Interviewer: How does a nanobody grip a helical surface where greasy side chains lie among glutamates and glutamines? That is the problem posed by this PqqD family protein from a Methanophagales archaeon.

The target: MAEVINKKGELAKNQDGTVVLVNEKEQAFQADEPIIAIWQMCDGTRTKEDISTIVIEQTSMTTEDAEKLVSDIIGKLKEVELVT

The starting nanobody: QVQLQESGGGLVQPGGSLRLSCAASGFSLRFATFGWFRQAPGKEREFVAASNWSGRRTNYADSVKGRFTISTDNAKNTVYLQMNSLNSGDTAVYYCAALPGLLGDAGTEENYLYWGQGTQVTVSS

Modelled complex:
């Protein structure tokens, strides 16, 4: 019923200090702070709506802006197999 | 390319006040937890204070509650630590640190990805 989101892959830090997310196919993707933050919230207990609530609280974004951001990022993470 | 740069440290008399600043570049504080830690000579580094962007969640070490205030200037991507009623036990190098999102406990230094170089605060008469 609830569509909880489960992250896959791992976070890695390159020698130059850049942070990447690496999927289970060992493909690396550069990720900025909102992508990393949302990916880490996908712990198998949170729906997209739960994640949006946290984003609103932490960033003071409007509900509309937070929902758009979270939906876009989760869509991209699904595309590159960093969430299920 | 991520940098956290502290400033505002110095020598202050007991009972005095200082405000530390931490300017972030290459890293947005908006989606982060950020904090202050300190290390006195011969001691382990210890947690001082942490906050999120909105300021709705803040944490303070017991030793600084009521005397220190963490805040931000969102337009400048900068974190502040206002330190009042300073005493000799506050003498330390103060470090700014940041981690993205909900990763771990804000009081646990091992959870922080990015660290500044530190600024010295010395409280002496």
């Amino acid at each position: 019923m609830a569509e909880v989101i489960n992250k896959k892959g791992e976070l890695a830090k390159n020698q130059d200090g850049t942070v990447v997310l690496v999927n289970e196919k060992e493909q690396a993707f550069q990720a900025d702070e909102p992508i990393i933050a949302i990916w880490q919230m996908c712990d198998g207990t949170r729906t997209k709506e739960d994640i949006s609530t946290i984003v609103i609280e932490q960033t003071s974004m409007t509900t509309e802006d937070a929902e758009k951001l979270v939906s876009d990022i989760i869509g991209k993470l699904k595309e590159v197999e960093l969430v299920t | 390319q991520v940098q956290l740069q502290e400033s505002g440290g110095g020598l202050v008399q007991p009972g005095g006040s200082l405000r530390l600043s931490c300017a972030a570049s290459g890293f947005s504080l908006r989606f982060a937890t950020f904090g202050w830690f300190r290390q006195a000579p011969g001691k382990e580094r210890e947690f001082v204070a942490a906050s999120n962007w909105s300021g709705r969640r803040t944490n303070y070490a017991d030793s600084v509650k009521g005397r220190f205030t963490i805040s931000t200037d969102n337009a400048k991507n900068t974190v502040y630590l206002q330190m009042n009623s300073l005493n000799s036990g506050d003498t330390a190098v103060y470090y700014c640190a940041a981690l993205p999102g909900l990763l771990g406990d804000a009081g646990t230094e091992e959870n922080y990805l990015y660290w500044g170089q530190g600024t010295q605060v010395t409280v002496s008469s």

Designer: It has to cover the nonpolar groups without stranding the polar ones. All structures and binding changes here are computed, and none is confirmed by measurement. Numbering is sequential along each chain, not an antibody scheme. Each trial edits the template, the best binder so far.

Interviewer: Binder Asn52, in CDR2, grazes target Gln58. Does N52K strengthen binding?

Designer: No, predicted binding gets weaker. Lysine also only grazes Gln58. Binder Ser54 loses its hydrogen bonds to the target backbone while binder Arg56 gains others, so the longer side chain may displace the loop.

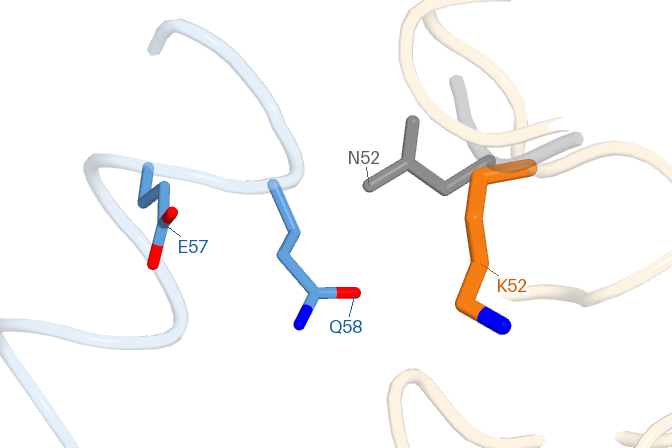
N52K near target Glu57 and Gln58, with the old side chain gray, the new one orange and target residues blue. Dashes in these pictures mark polar contacts in a single prediction; the description keeps to bonds found in a majority of the models.

Interviewer: Binder Phe27 rests on target Glu33, Ser54 bonds to the backbone of target Glu57 and Gln58, and CDR3's Leu102 contacts target Met41, Ile54 and Gln58. Do F27Y, S54T and L102D together hold the target more firmly?

Designer: No, less firmly in the prediction, with no reliable docking. Aspartate against a greasy patch is the natural suspect, though it isn't tested alone.

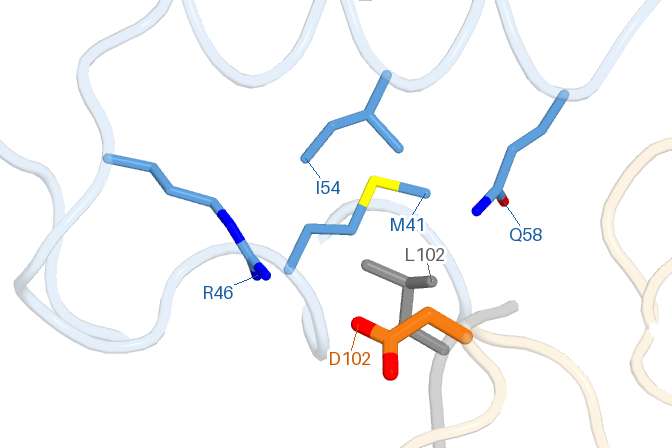
L102D with target Met41, Arg46, Ile54 and Gln58.

Interviewer: Binder Ser28, in CDR1, brushes target Glu33. Where does S28A stand against the template?

Designer: Level, as modelled. Alanine meets target Pro34 and its backbone bonds to Glu33, but binder Trp53 leaves target Thr59, so gains and losses may cancel.

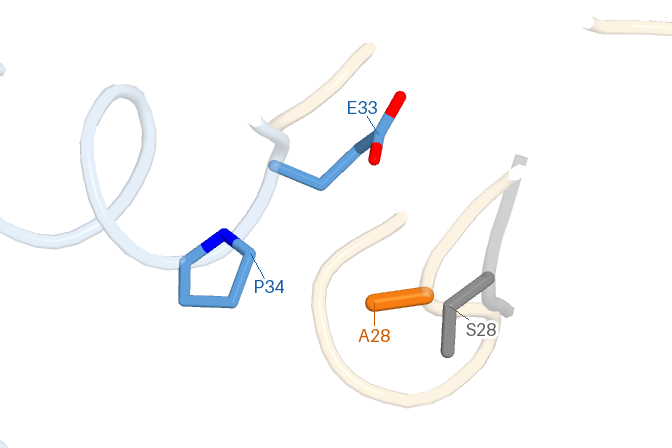
S28A with target Glu33 and Pro34.

Interviewer: Binder Arg30 lies against target Thr59 and bonds to its backbone, while Leu113's backbone bonds to target Lys13. True or false: R30Q with L113W costs binding.

Designer: True, a loss is predicted. Glutamine bonds to the backbone of target Ser60 instead, and tryptophan spreads over target Leu11, Lys13 and Val19. The added surface apparently doesn't repay the original bonds, but neither edit can be singled out.

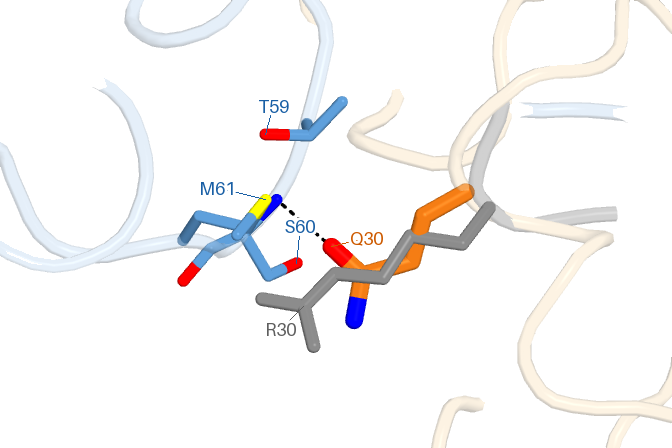
R30Q with target Thr59, Ser60 and Met61.

Interviewer: Binder Phe31 sits among target Glu33, Pro34, Thr59, Met61 and Leu69. How would you evaluate F31N?

Designer: It probably underperforms the template by a wide margin, and no dependable complex emerges. Small, polar asparagine presumably cannot fill this largely nonpolar pocket.

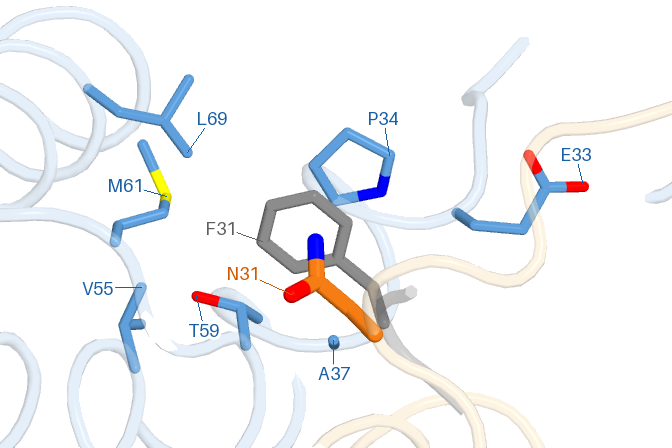
F31N laid onto the earlier pose, with target residues including Pro34, Met61 and Leu69.

Interviewer: Binder Ser28, Arg30 and Leu113 still meet target Glu33, Thr59 and Lys13, respectively. What's the verdict on S28Y, R30Y and L113E?

Designer: Unfavorable: much weaker predicted binding, and an uncertain placement. The tyrosines may crowd CDR1, or the glutamate may suit this acidic target poorly.

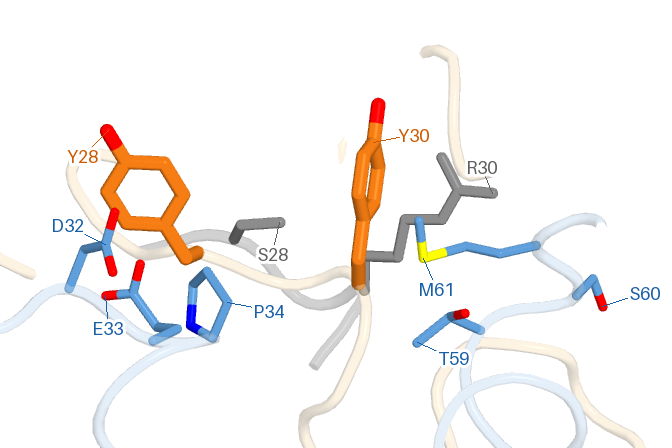
S28Y and R30Y laid onto the earlier pose, with target residues including Glu33, Pro34 and Thr59.

Interviewer: Does S28T strengthen binding, given binder Ser28's slight contact with target Glu33?

Designer: Yes, binding is predicted to strengthen, and this becomes the template. Threonine touches target Pro34 and bonds to Glu33 through its backbone, while binder Phe31 also reaches target Ala37 and Val55. Alanine made the same local contacts without a gain, so threonine's branching may help seat the loop.

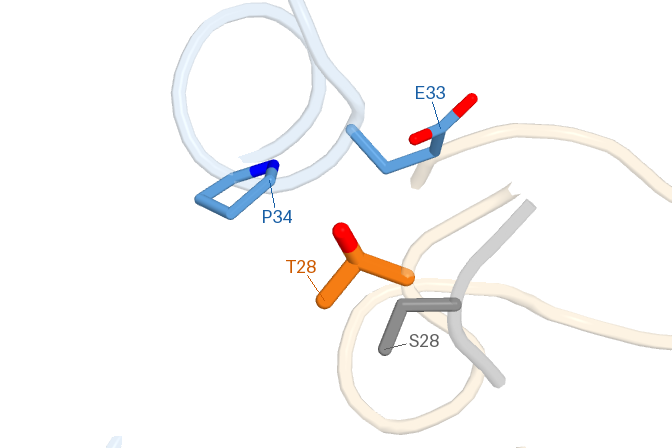
S28T with target Glu33 and Pro34.

Interviewer: Binder Ala32 has no lasting target contact. Does A32I leave the target bound more firmly?

Designer: No, less firmly, by prediction. Isoleucine reaches target Glu33, but binder Thr28 loses its backbone bond there, perhaps a poor trade in this template.

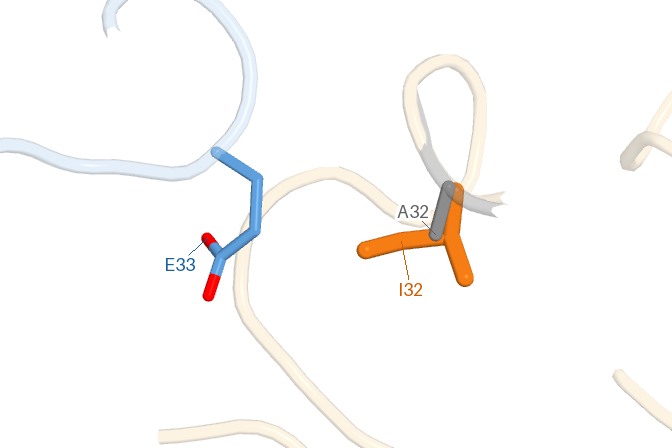
A32I with target Glu33.

Interviewer: Binder Leu29 also has no steady partner on the target. Where does L29S stand?

Designer: Far behind the template in predicted binding. Serine makes no steady contact either, and binder Ser54 loses its bond to the backbone of target Gln58. The contacts hardly explain so large a drop.

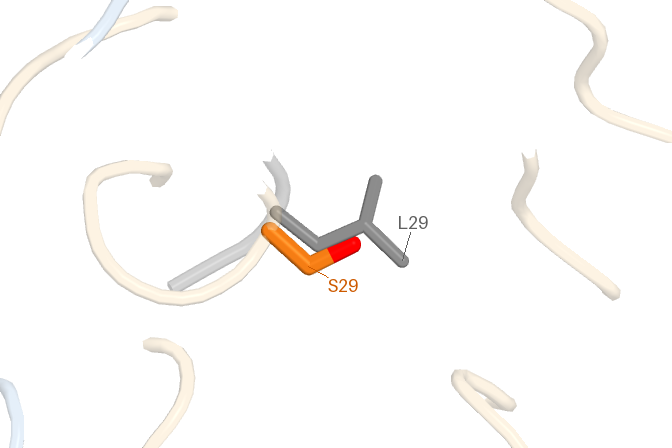
L29S, with no target residue close enough to draw.

Interviewer: Binder Ser54 bonds to target Gln58's backbone, Arg56 to target Glu57's backbone and Ser60, and Pro100 lies against target Glu33 and Ile36. True or false: S54T, R56Y and P100I together cost binding.

Designer: False; modelled binding is retained. Threonine keeps the Gln58 bond, tyrosine bonds to Glu57, and isoleucine keeps proline's partners while adding a backbone bond to target Gln40. Binder Tyr114 loses target Val19 and its Glu33 bond, possibly offsetting the gains.

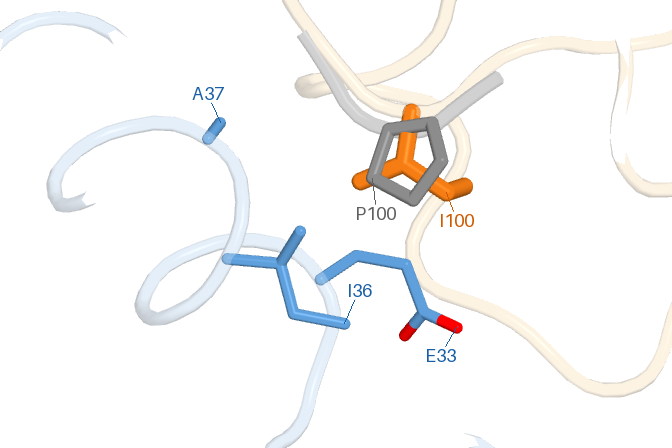
P100I with target Glu33, Ile36 and Ala37.

Interviewer: Binder Phe31's pocket now includes target Ala37 and Val55. How do you rate F31W?

Designer: It probably falls far short of the template, with no trustworthy binding mode. Tryptophan may simply be too large. Taken with asparagine, that suggests a pocket selective for both size and nonpolar character.

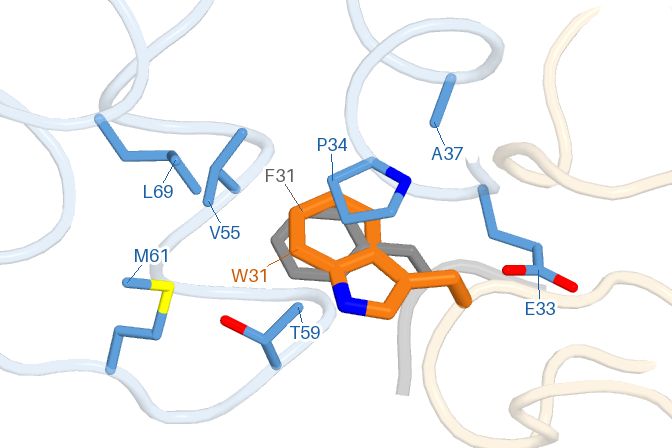
F31W with target residues including Pro34, Ala37, Val55 and Leu69.

Interviewer: Binder Leu29 and Thr33 lack steady target contacts, and Asn52 now bonds to target Gln58. What's the verdict on L29S, T33V and N52T together?

Designer: Favorable: stronger predicted binding, and all three carry forward. Thr52 lies against Gln58, Val33 skims it, and binder Arg57 gains a salt bridge to target Glu57. Ser29 still has no steady contact. Compact branched residues may fit well around Gln58, and L29S, so costly alone, is evidently tolerated in this company.

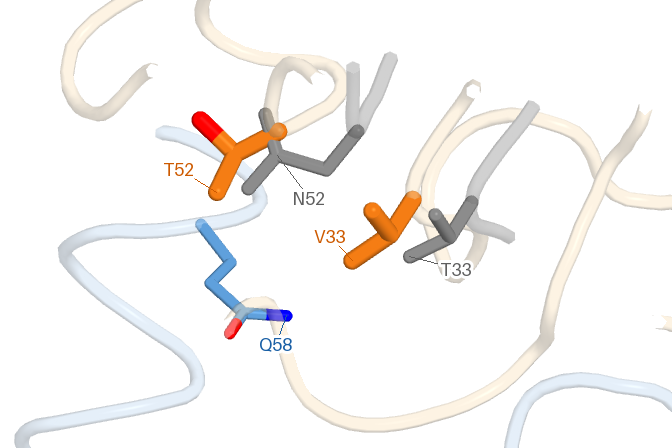
N52T and T33V with target Gln58.

Interviewer: Binder Tyr114, in CDR3, leans on target Glu33 and hydrogen-bonds to it. Does Y114Q strengthen binding?

Designer: No, computed binding gets much weaker. Glutamine makes no lasting contact, and binder Thr28 loses its Glu33 bond too. This template seems to rely on that hold on Glu33.

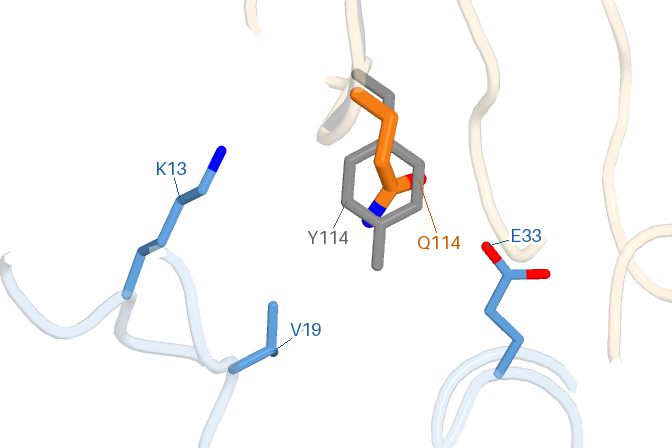
Y114Q with target Lys13, Val19 and Glu33.

Interviewer: Neither Ala32 nor Leu99 of the binder steadily touches the target. Do A32I and L99R together hold it more firmly?

Designer: Yes, more firmly in the model, making this the template. Isoleucine meets target Glu33, arginine grazes target Gln40, and binder Ser29 reaches target Pro34, although binder Phe27 and Thr28 loosen from Glu33. Positive charge may suit the acidic target. But A32I alone hurt an earlier template, so either Arg99 or the intervening edits could explain the reversal.

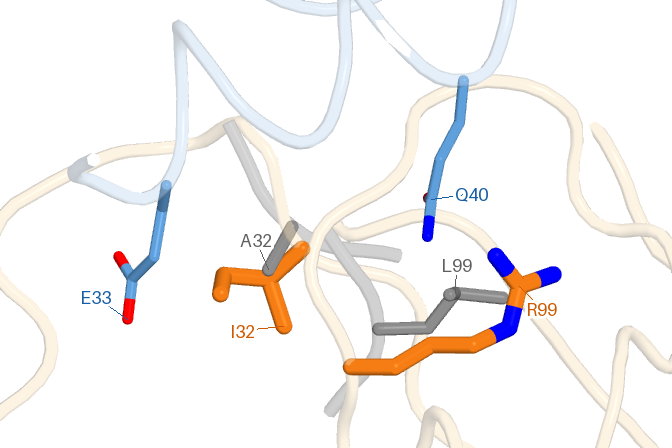
A32I and L99R with target Glu33 and Gln40.

Interviewer: Binder Thr28 now only brushes target Glu33. Where does T28S stand?

Designer: Level with the template, as predicted. Serine brushes Glu33 too, so the methyl group seems dispensable in this setting. Threonine stays.

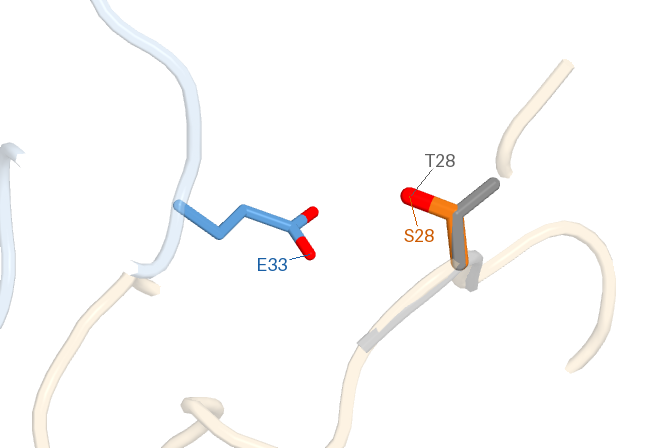
T28S with target Glu33.

Interviewer: Binder Tyr114 still bonds to target Glu33. True or false: Y114G costs binding.

Designer: False; binding is expected to hold. Glycine has no steady contact, but binder Thr28 and Ser29 gain bonds to Glu33. CDR1 may compensate here, as it didn't for Y114Q in the previous template. Tyrosine stays.

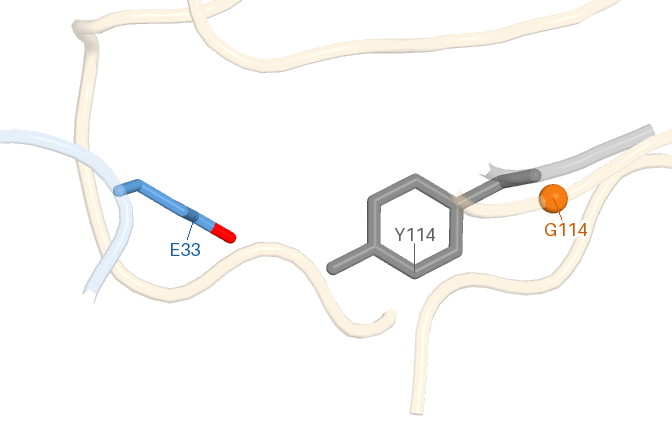
Y114G with target Glu33.

Interviewer: Binder Thr52 touches and bonds to target Gln58, Arg56 bonds to target Glu57's backbone, and Leu113 rests on target Val19. How do you assess T52K, R56N and L113M?

Designer: The combination probably underperforms badly. Methionine adds target Leu11 and Lys13, but lysine keeps only the bond to Gln58, and asparagine loses its hold. Weakened CDR2 contacts are a plausible cause, echoing N52K.

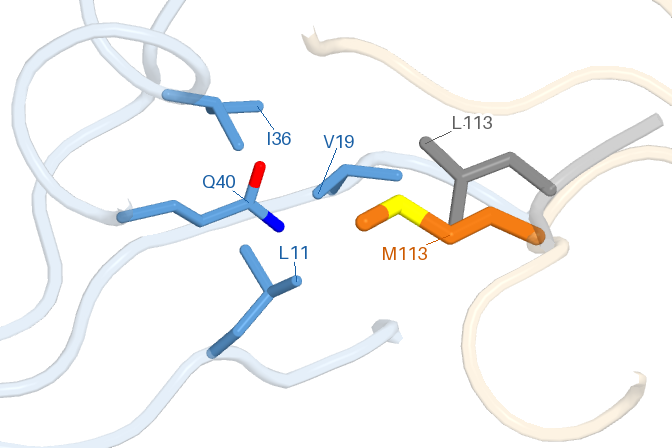
L113M with target Leu11, Val19, Ile36 and Gln40.

Interviewer: Binder Ser29 bonds to target Glu33 and touches Pro34, while Thr52 and Arg56 hold target Gln58 and Glu57. What's the verdict on S29P, T52R and R56Q?

Designer: Unfavorable: far weaker predicted binding. Proline and glutamine make no steady contacts. Arg52 keeps Gln58, but binder Ser54 lets go of it and binder Arg57 loses its salt bridge. A long residue at 52 may again disturb CDR2, though the other edits could be responsible.

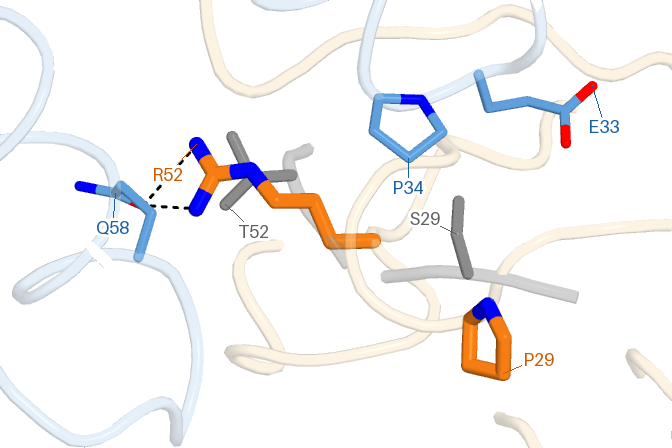
T52R and S29P with target Glu33, Pro34 and Gln58.

Interviewer: Binder Pro100 lies against target Glu33 and Ile36. Does P100L strengthen binding?

Designer: No, it is predicted to weaken sharply. Leucine keeps both partners, but binder Ile32 leaves Glu33, and binder Thr52 and Ser54 lose their bonds to target Gln58. Isoleucine was tolerated in an earlier combination, so proline isn't always required. Leucine's shape may shift the loops.

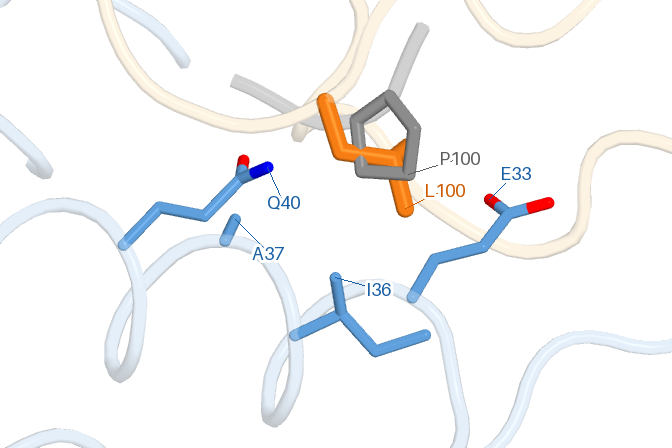
P100L with target Glu33, Ile36, Ala37 and Gln40.

Interviewer: Which design comes out best overall?

Designer: The one carrying S28T, L29S, A32I, T33V, N52T and L99R. Its predicted binding is far better than the start's, and its interface is modelled with confidence.

Its sequence: QVQLQESGGGLVQPGGSLRLSCAASGFTSRFIVFGWFRQAPGKEREFVAASTWSGRRTNYADSVKGRFTISTDNAKNTVYLQMNSLNSGDTAVYYCAARPGLLGDAGTEENYLYWGQGTQVTVSS

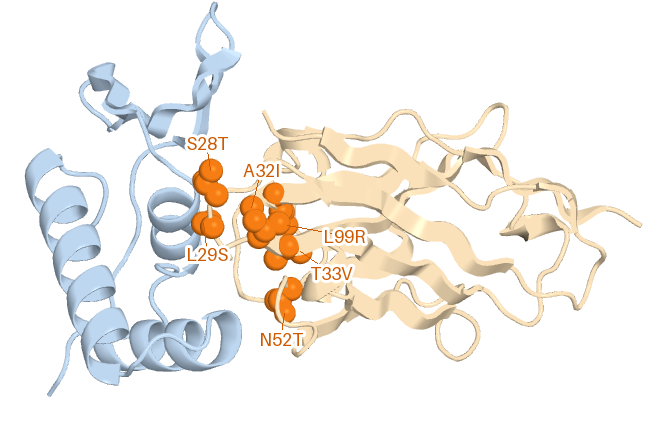
The final complex, with the target pale blue, the binder pale orange and side chains that differ from the start as orange spheres.

Interviewer: So what does this target want from a binder?

Designer: The predictions favor phenylalanine at binder position 31, filling the pocket around target Pro34, Ala37, Val55 and Leu69. Beside it, binder Arg30 bonds to target Thr59's backbone. In CDR3, they favor nonpolar Leu102 and Leu103 against target Met41 and Ile54, and Pro100 against target Ile36.

The polar groups appear to want hydrogen-bond partners. Binder Ser29 and Tyr114 serve target Glu33, compact Thr52 and Ser54 serve target Gln58, and Arg56 and Arg57 engage target Glu57.

The models disfavor asparagine or tryptophan at binder position 31, leucine at 100 and long basic residues at 52. Less certainly, they disfavor aspartate at 102 and tyrosines at 28 and 30. Edits at 29, 32 and 114 are best judged with their neighbors, since their predicted effects vary with the rest of the binder.